A binder for this site on a CBS domain-containing protein had to cover small nonpolar patches while satisfying the polar groups among them: threonine and serine hydroxyls, side-chain amides, and neighboring acidic and basic residues. Every binding effect described here is a prediction drawn from modeled structures, with nothing measured.

Target sequence: MNSVNQIMSKNVACVSSSQSIQEAAQLMSQHNVGSIPVVDNSQMKGIITDRDITLRTTAEGRESNTKVSDVMTSHVVSGSPDMSYEEASQMMAQNQIRRLPIVENGQLAGMVALGDLSVNQLSNDSAGSALSNISDQHK

Starting minibinder: SFDFDDFADFSSDDVLRRGAELFRDALRSGEASRFSRRTLRKLLRRLFERGNYRIYVYVYVYLNQ

Predicted structure:
Amino acid sequence: MNSVNQIMSKNVACVSSSQSIQEAAQLMSQHNVGSIPVVDNSQMKGIITDRDITLRTTAEGRESNTKVSDVMTSHVVSGSPDMSYEEASQMMAQNQIRRLPIVENGQLAGMVALGDLSVNQLSNDSAGSALSNISDQHK
Amino acid sequence: SFDFDDFADFSSDDVLRRGAELFRDALRSGEASRFSRRTLRKLLRRLFERGNYRIYVYVYVYLNQ
Repeated sequence: MNSVNQIMSKNVACVSSSQSIQEAAQLMSQHNVGSIPVVDNSQMKGIITDRDITLRTTAEGRESNTKVSDVMTSHVVSGSPDMSYEEASQMMAQNQIRRLPIVENGQLAGMVALGDLSVNQLSNDSAGSALSNISDQHK
Repeated sequence: SFDFDDFADFSSDDVLRRGAELFRDALRSGEASRFSRRTLRKLLRRLFERGNYRIYVYVYVYLNQ
């Protein structure tokens, strides 16, 4: 049984609730992601998204120094480390998210991207050839 | 070729998509300064209207650095 704990990214770029939306946006750009977990004292507090930033800056005229806590989504769709690849994929599809935070005891344990699930499904489907050859990318 | 400083308001979805892709590619190659701030503000407004939040953030970060 393949669980998300095996493939999740454990060094996750995060912001605190008191950091600015400019700082969150910079991380989104640097890492080419649309969402950044908000973590205070190791506790998962929410998610800030490119949609949150866009709506607050354009529609509400908020400045770039606006605090993440003022604009973030506090109701977080999350998975657990023992969740299967299929369960994670279904949850991500149902909630229309490309990255799923993995939470254990209220703490962010990791992040699973939809692309990570696809790559590992391809690796699991590669009969005969060692998984080490697939790690060089492109089949 | 695309004219970065023309008065095109990104009025069609095809023009907007192409402009957004050109900016993203220019940003990644270090050539984003070829876009004027006026053009980028037009792009930003249209990206908001069409819900392209990912590229909106890229333009937003560039304009505010």

The starting design, which served as the first running best, met the target mainly through Y53, R54, Y56, V57, Y58, Y60 and V61 on its third helix. Binder R28 reached in from helix 1, and F48 from helix 2. All mutations were in the binder.

## Candidate 1: V57A/Y60F

The complex with the binder bearing V57A/Y60F was predicted to be looser than with the running best. V57 had nestled among target A25, M28, D50 and I53, while Y60 lay against target T57 and S64. Alanine may have underfilled the valine's space, but the candidate could not be placed reliably and neither mutation was tested alone.

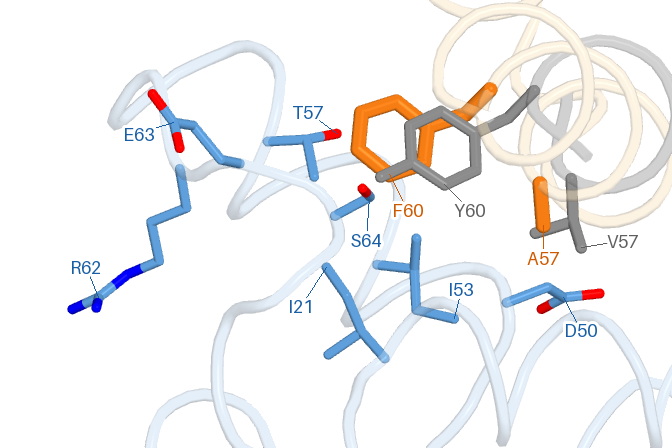
V57A/Y60F near target D50, I53, T57 and S64, with old side chains gray, new ones orange and target residues blue. Only one of the repeated predictions is pictured each time, with dashes for its possible hydrogen bonds; the text goes by what most predictions agree on, which may be fewer bonds.

## Candidate 2: Y53R

With Y53R in place, the target was predicted to be engaged worse than by the running best. The tyrosine had covered target D50, R51 and T54. No dependable pose emerged, though losing the ring and putting a positive charge beside target R51 were both plausible costs.

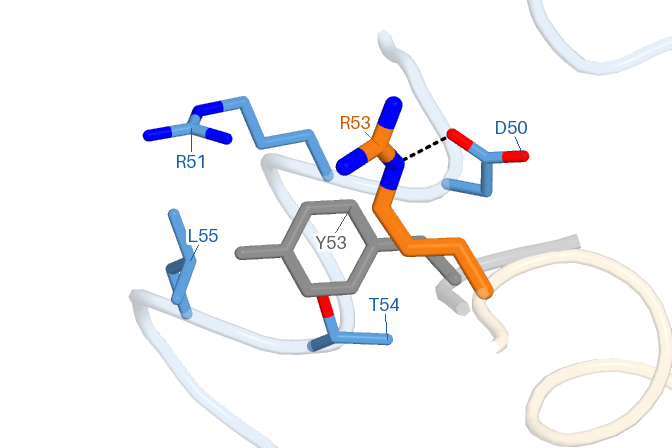
Y53R beside target D50, R51, T54 and L55.

## Candidate 3: V57R

V57R vs. the running best: weaker in the prediction. The arginine's contacts could not be established. The valine's largely nonpolar niche at target A25, M28 and I53 probably had little room for a long, charged side chain, even with target D50 nearby.

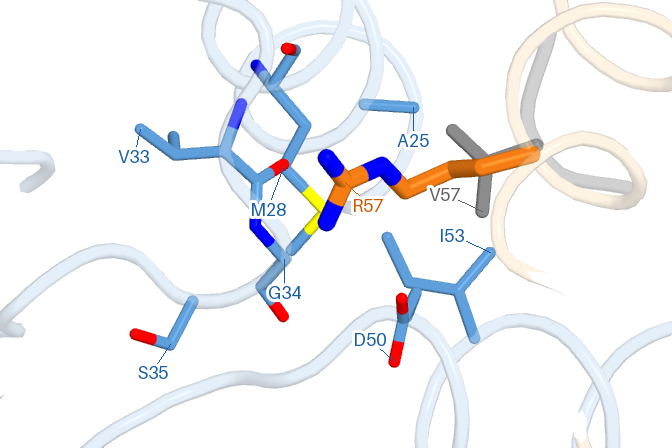
V57R laid onto the earlier pose, among target A25, M28, D50 and I53.

## Candidate 4: R54I/N64R

The binder with R54I/N64R was predicted to underperform the running best. R54 had made a salt bridge and a backbone hydrogen bond with target D50 and rested on target V33 and G34, whereas N64 only grazed target Q22 and S64. The new arrangement was uncertain, leaving the lost salt bridge a likely but unproven cause.

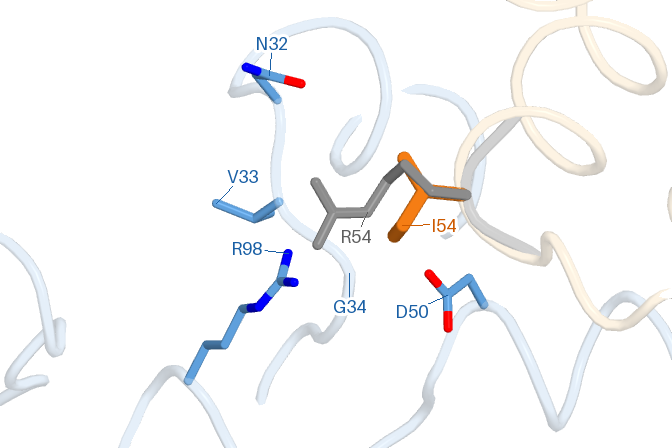
R54I laid onto the earlier pose, near target V33, G34 and D50.

## Candidate 5: R28M/Y56Q

R28M/Y56Q gave a complex expected to be looser than with the running best. R28 had hydrogen-bonded to target N32, and Y56 to target T57 and T58 while its ring lay on T54 and T58. Losing either the arginine's polar tip or the ring could have mattered, and there was no trustworthy pose to tell them apart.

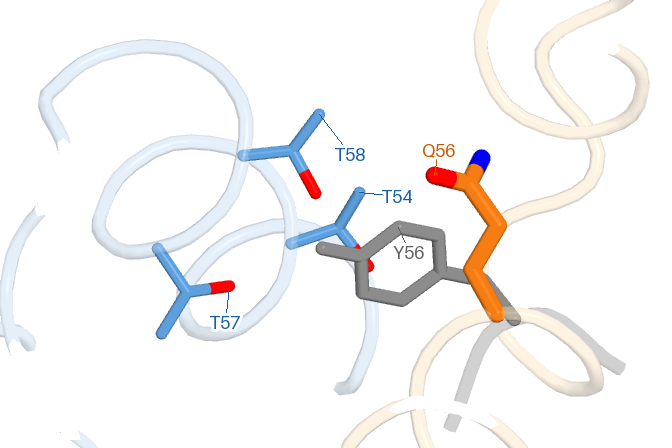
Y56Q beside target T54, T57 and T58.

## Candidate 6: Y56H/Y58I

With Y56H/Y58I in place, modeled engagement of the target was better than for the running best. H56 kept the packing on target T54 and T58 and hydrogen-bonded to both, giving up the bond to T57. I58 still touched target S29 but lost the tyrosine's bond to N32. Binder R24 also replaced R28 as a partner of target N32.

The smaller polar ring may have suited the threonines, although its effect was not isolated. Both mutations were carried forward.

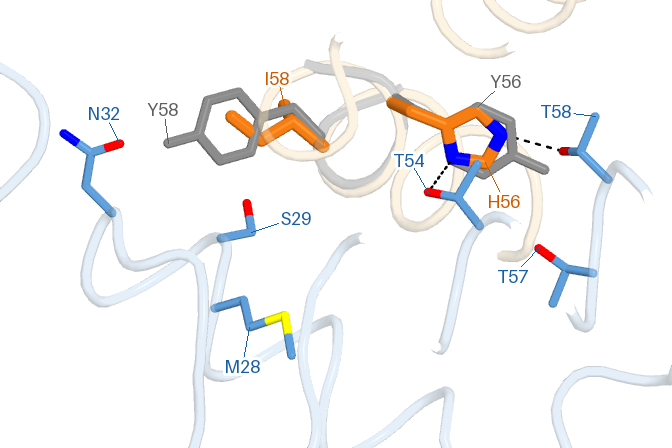
Y56H/Y58I with target S29, N32, T54, T57 and T58.

## Candidate 7: Y53L

Y53L, set against the running best, was computed to be weaker. Leucine touched target D50, R51 and T54 just as tyrosine had, and binder Y60 gained packing on target A25 and I53. However, hydrogen bonds from binder R24, R54 and H56 to target N32, D50 and T54, respectively, disappeared. The ring may therefore have helped seat the wider interface.

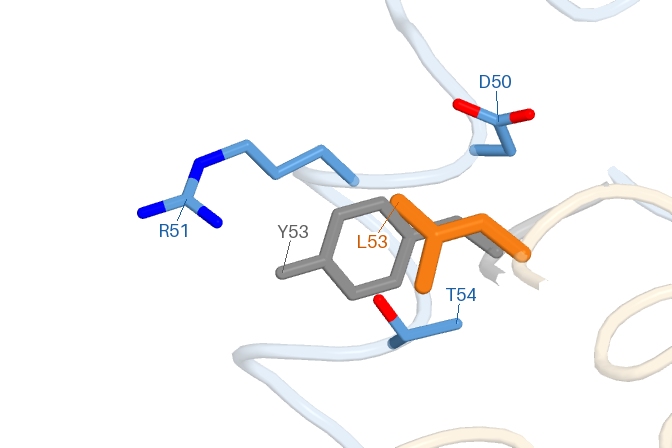
Y53L against target D50, R51 and T54.

## Candidate 8: Y53L/R54I

The binder with Y53L/R54I fell far short of the running best in predicted binding, and its placement was unresolved. In the running best, R54 bonded to the side chain and backbone of target N32 as well as pairing with D50. The drop exceeded that for Y53L alone, suggesting that isoleucine could not replace this polar network.

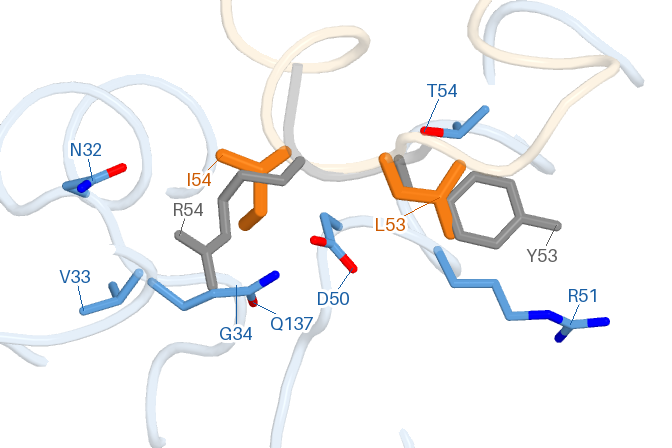
Y53L/R54I laid onto the earlier pose, near target N32, D50, R51 and T54.

## Candidate 9: L44F/R54K/H56L

The complex bearing L44F/R54K/H56L was predicted to be far looser than with the running best, and its geometry was unreliable. L44 had only brushed target T58. Lysine kept the charge facing target D50 but lacked arginine's broad hydrogen-bonding group, and leucine could not reproduce the histidine's bonds to target T54 and T58. Any of these changes could have contributed.

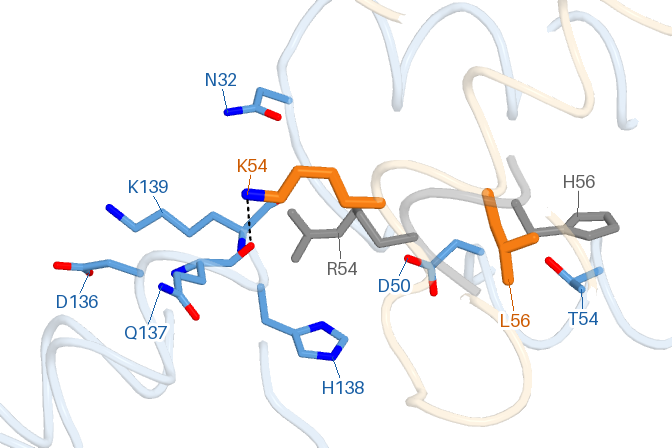
R54K/H56L near target N32, D50 and T54.

## Candidate 10: Y53L/Y60L

With Y53L/Y60L in place, the target was expected to be engaged far worse than by the running best. The mutations removed the rings lying on target D50, R51 and T54 and on target T57 and S64. No credible pose remained, but comparison with Y53L alone suggested an added cost from leucine at position 60.

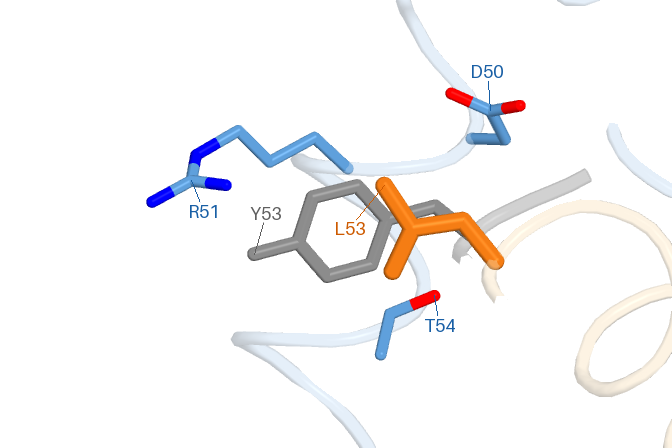
Y53L beside target D50, R51 and T54.

## Candidate 11: R54M/Y60Q

R54M/Y60Q vs. the running best: far weaker, as computed. Methionine offered no charge for target D50, and glutamine no aromatic face for target T57 and S64. Either loss might explain the result, but the model was too uncertain to show the new contacts.

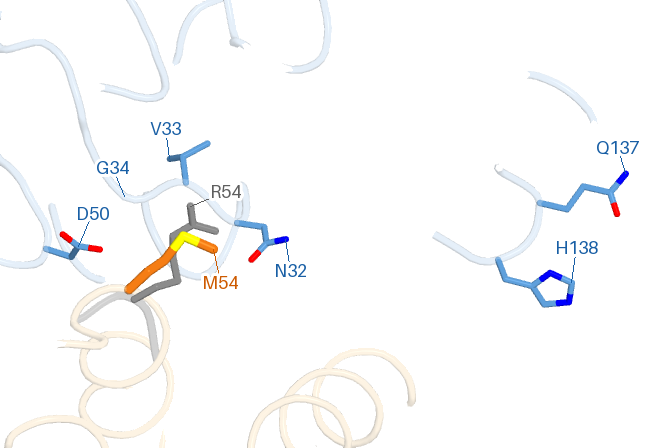
R54M near target N32, V33, G34 and D50.

## Candidate 12: R45L/I58L/Y60L

The binder with R45L/I58L/Y60L was predicted to underperform the running best by a wide margin. R45 had scarcely reached target T58, I58 had rested on target S29, and Y60 on target T57 and S64. Without a usable pose the cause stayed open, though Y60L had again accompanied a large loss.

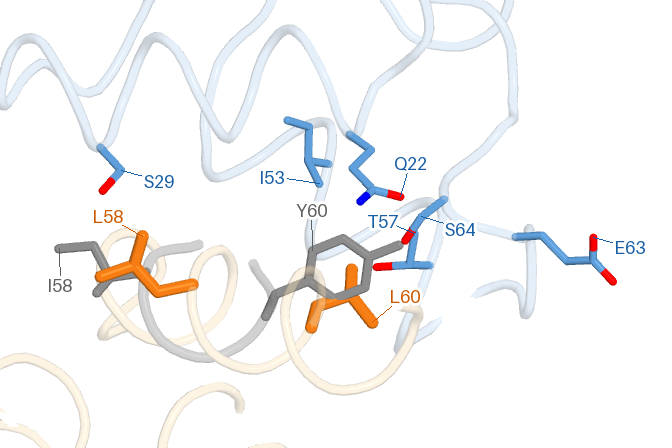
I58L/Y60L near target S29, T57 and S64.

## Candidate 13: V61L

The complex formed with V61L was modeled as looser than with the running best. Valine had packed against target A25 and Q26. Leucine kept A25 but traded Q26 for Q22 and S64, and binder F48 lost touch with target A59. The extra bulk may have shifted how the binder sat.

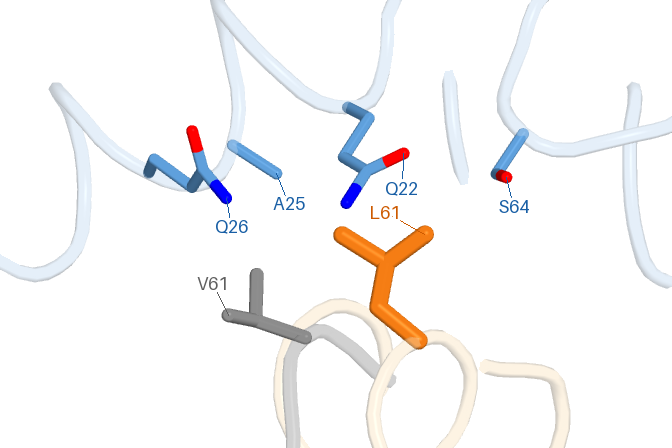
V61L among target Q22, A25, Q26 and S64.

## Candidate 14: V61A

With V61A in place, predicted engagement was far better than for the running best. Alanine retained the packing on target A25 and Q26 and added backbone hydrogen bonds with Q22 and Q26. Binder Y60 now reached target A25 and I53, and binder F48 reached target L55. A smaller side chain probably let the helix settle closer, consistent with the loss seen for leucine. V61A was carried forward.

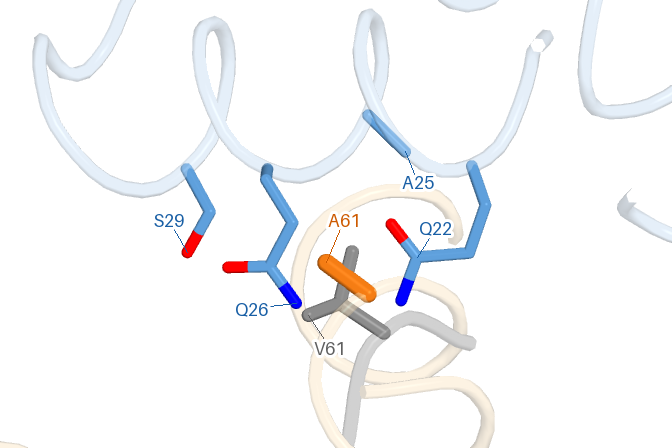
V61A among target Q22, A25, Q26 and S29.

## Candidate 15: R24Y/I58Y/Y60F

R24Y/I58Y/Y60F vs. the running best: stronger by prediction. R24 had by then only skimmed target N32, whereas Y24 packed against it and formed a hydrogen bond. The restored Y58 extended beyond target S29 to M28 and N32, bonding to N32 and the backbone of V33. F60 kept the tyrosine's contacts with target A25, I53, T57 and S64.

Fuller coverage around target N32 may have outweighed the loss of binder F48's contact with target L55 and of R54's bond to the N32 backbone. The mutations were carried forward together, their separate contributions unknown.

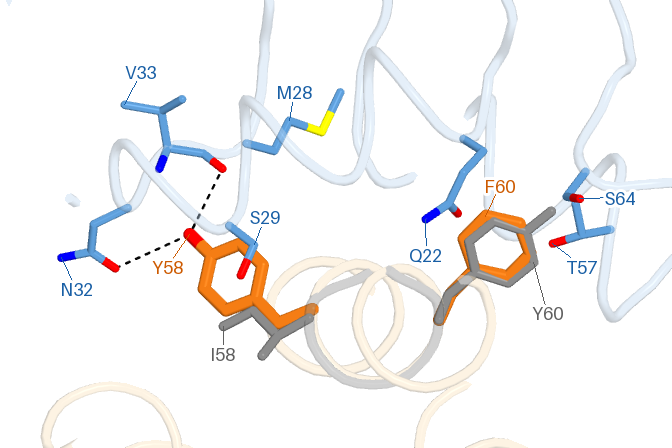
I58Y/Y60F with target M28, S29, N32, V33, T57 and S64.

## Candidate 16: L27P/Y53I/Y58E

The binder with L27P/Y53I/Y58E was computed to trail far behind the running best and could not be positioned with confidence. L27 had made little contact with target S29, but proline could have disrupted helix 1. The other mutations removed the rings covering target D50, R51 and T54 and target M28, S29 and N32, so both fold and interface may have suffered.

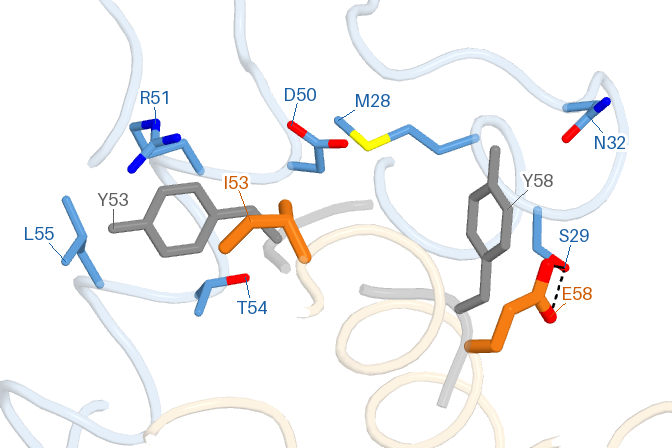
Y53I/Y58E near target M28, S29, N32, D50, R51 and T54.

## The best design and the site's preferences

Candidate 15 was the best overall, with predicted binding far better than the start. It differed from the start by R24Y/Y56H/Y60F/V61A.

Final sequence: SFDFDDFADFSSDDVLRRGAELFYDALRSGEASRFSRRTLRKLLRRLFERGNYRIHVYVFAYLNQ

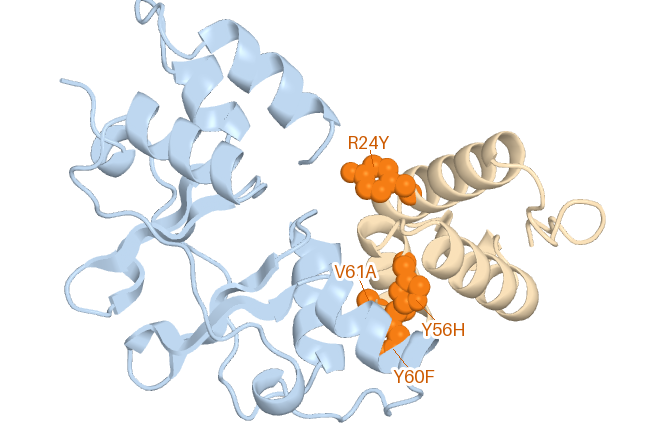
The whole final complex, with the target pale blue, the binder pale orange and side chains that differ from the start as orange spheres.

The predictions favored an interface carried by binder helix 3, supported by F48 against target T54, T58 and A59. Single mutations gave the clearest preferences: tyrosine at binder position 53 over target D50, R51 and T54, a compact nonpolar valine at 57, and a small alanine at 61 facing target A25.

Combined mutations pointed, less firmly, to arginine at 54 to pair with target D50, histidine at 56 to bond with the threonines, and tyrosines at 24 and 58 around target N32. They also favored an aromatic ring at 60, where the hydroxyl appeared dispensable.

The predictions disfavored arginine at 53 or 57 and leucine at 53 or 61. With less certainty, they also argued against replacing R54, removing the ring at 56 or 60, placing an acid at 58, or putting proline into helix 1.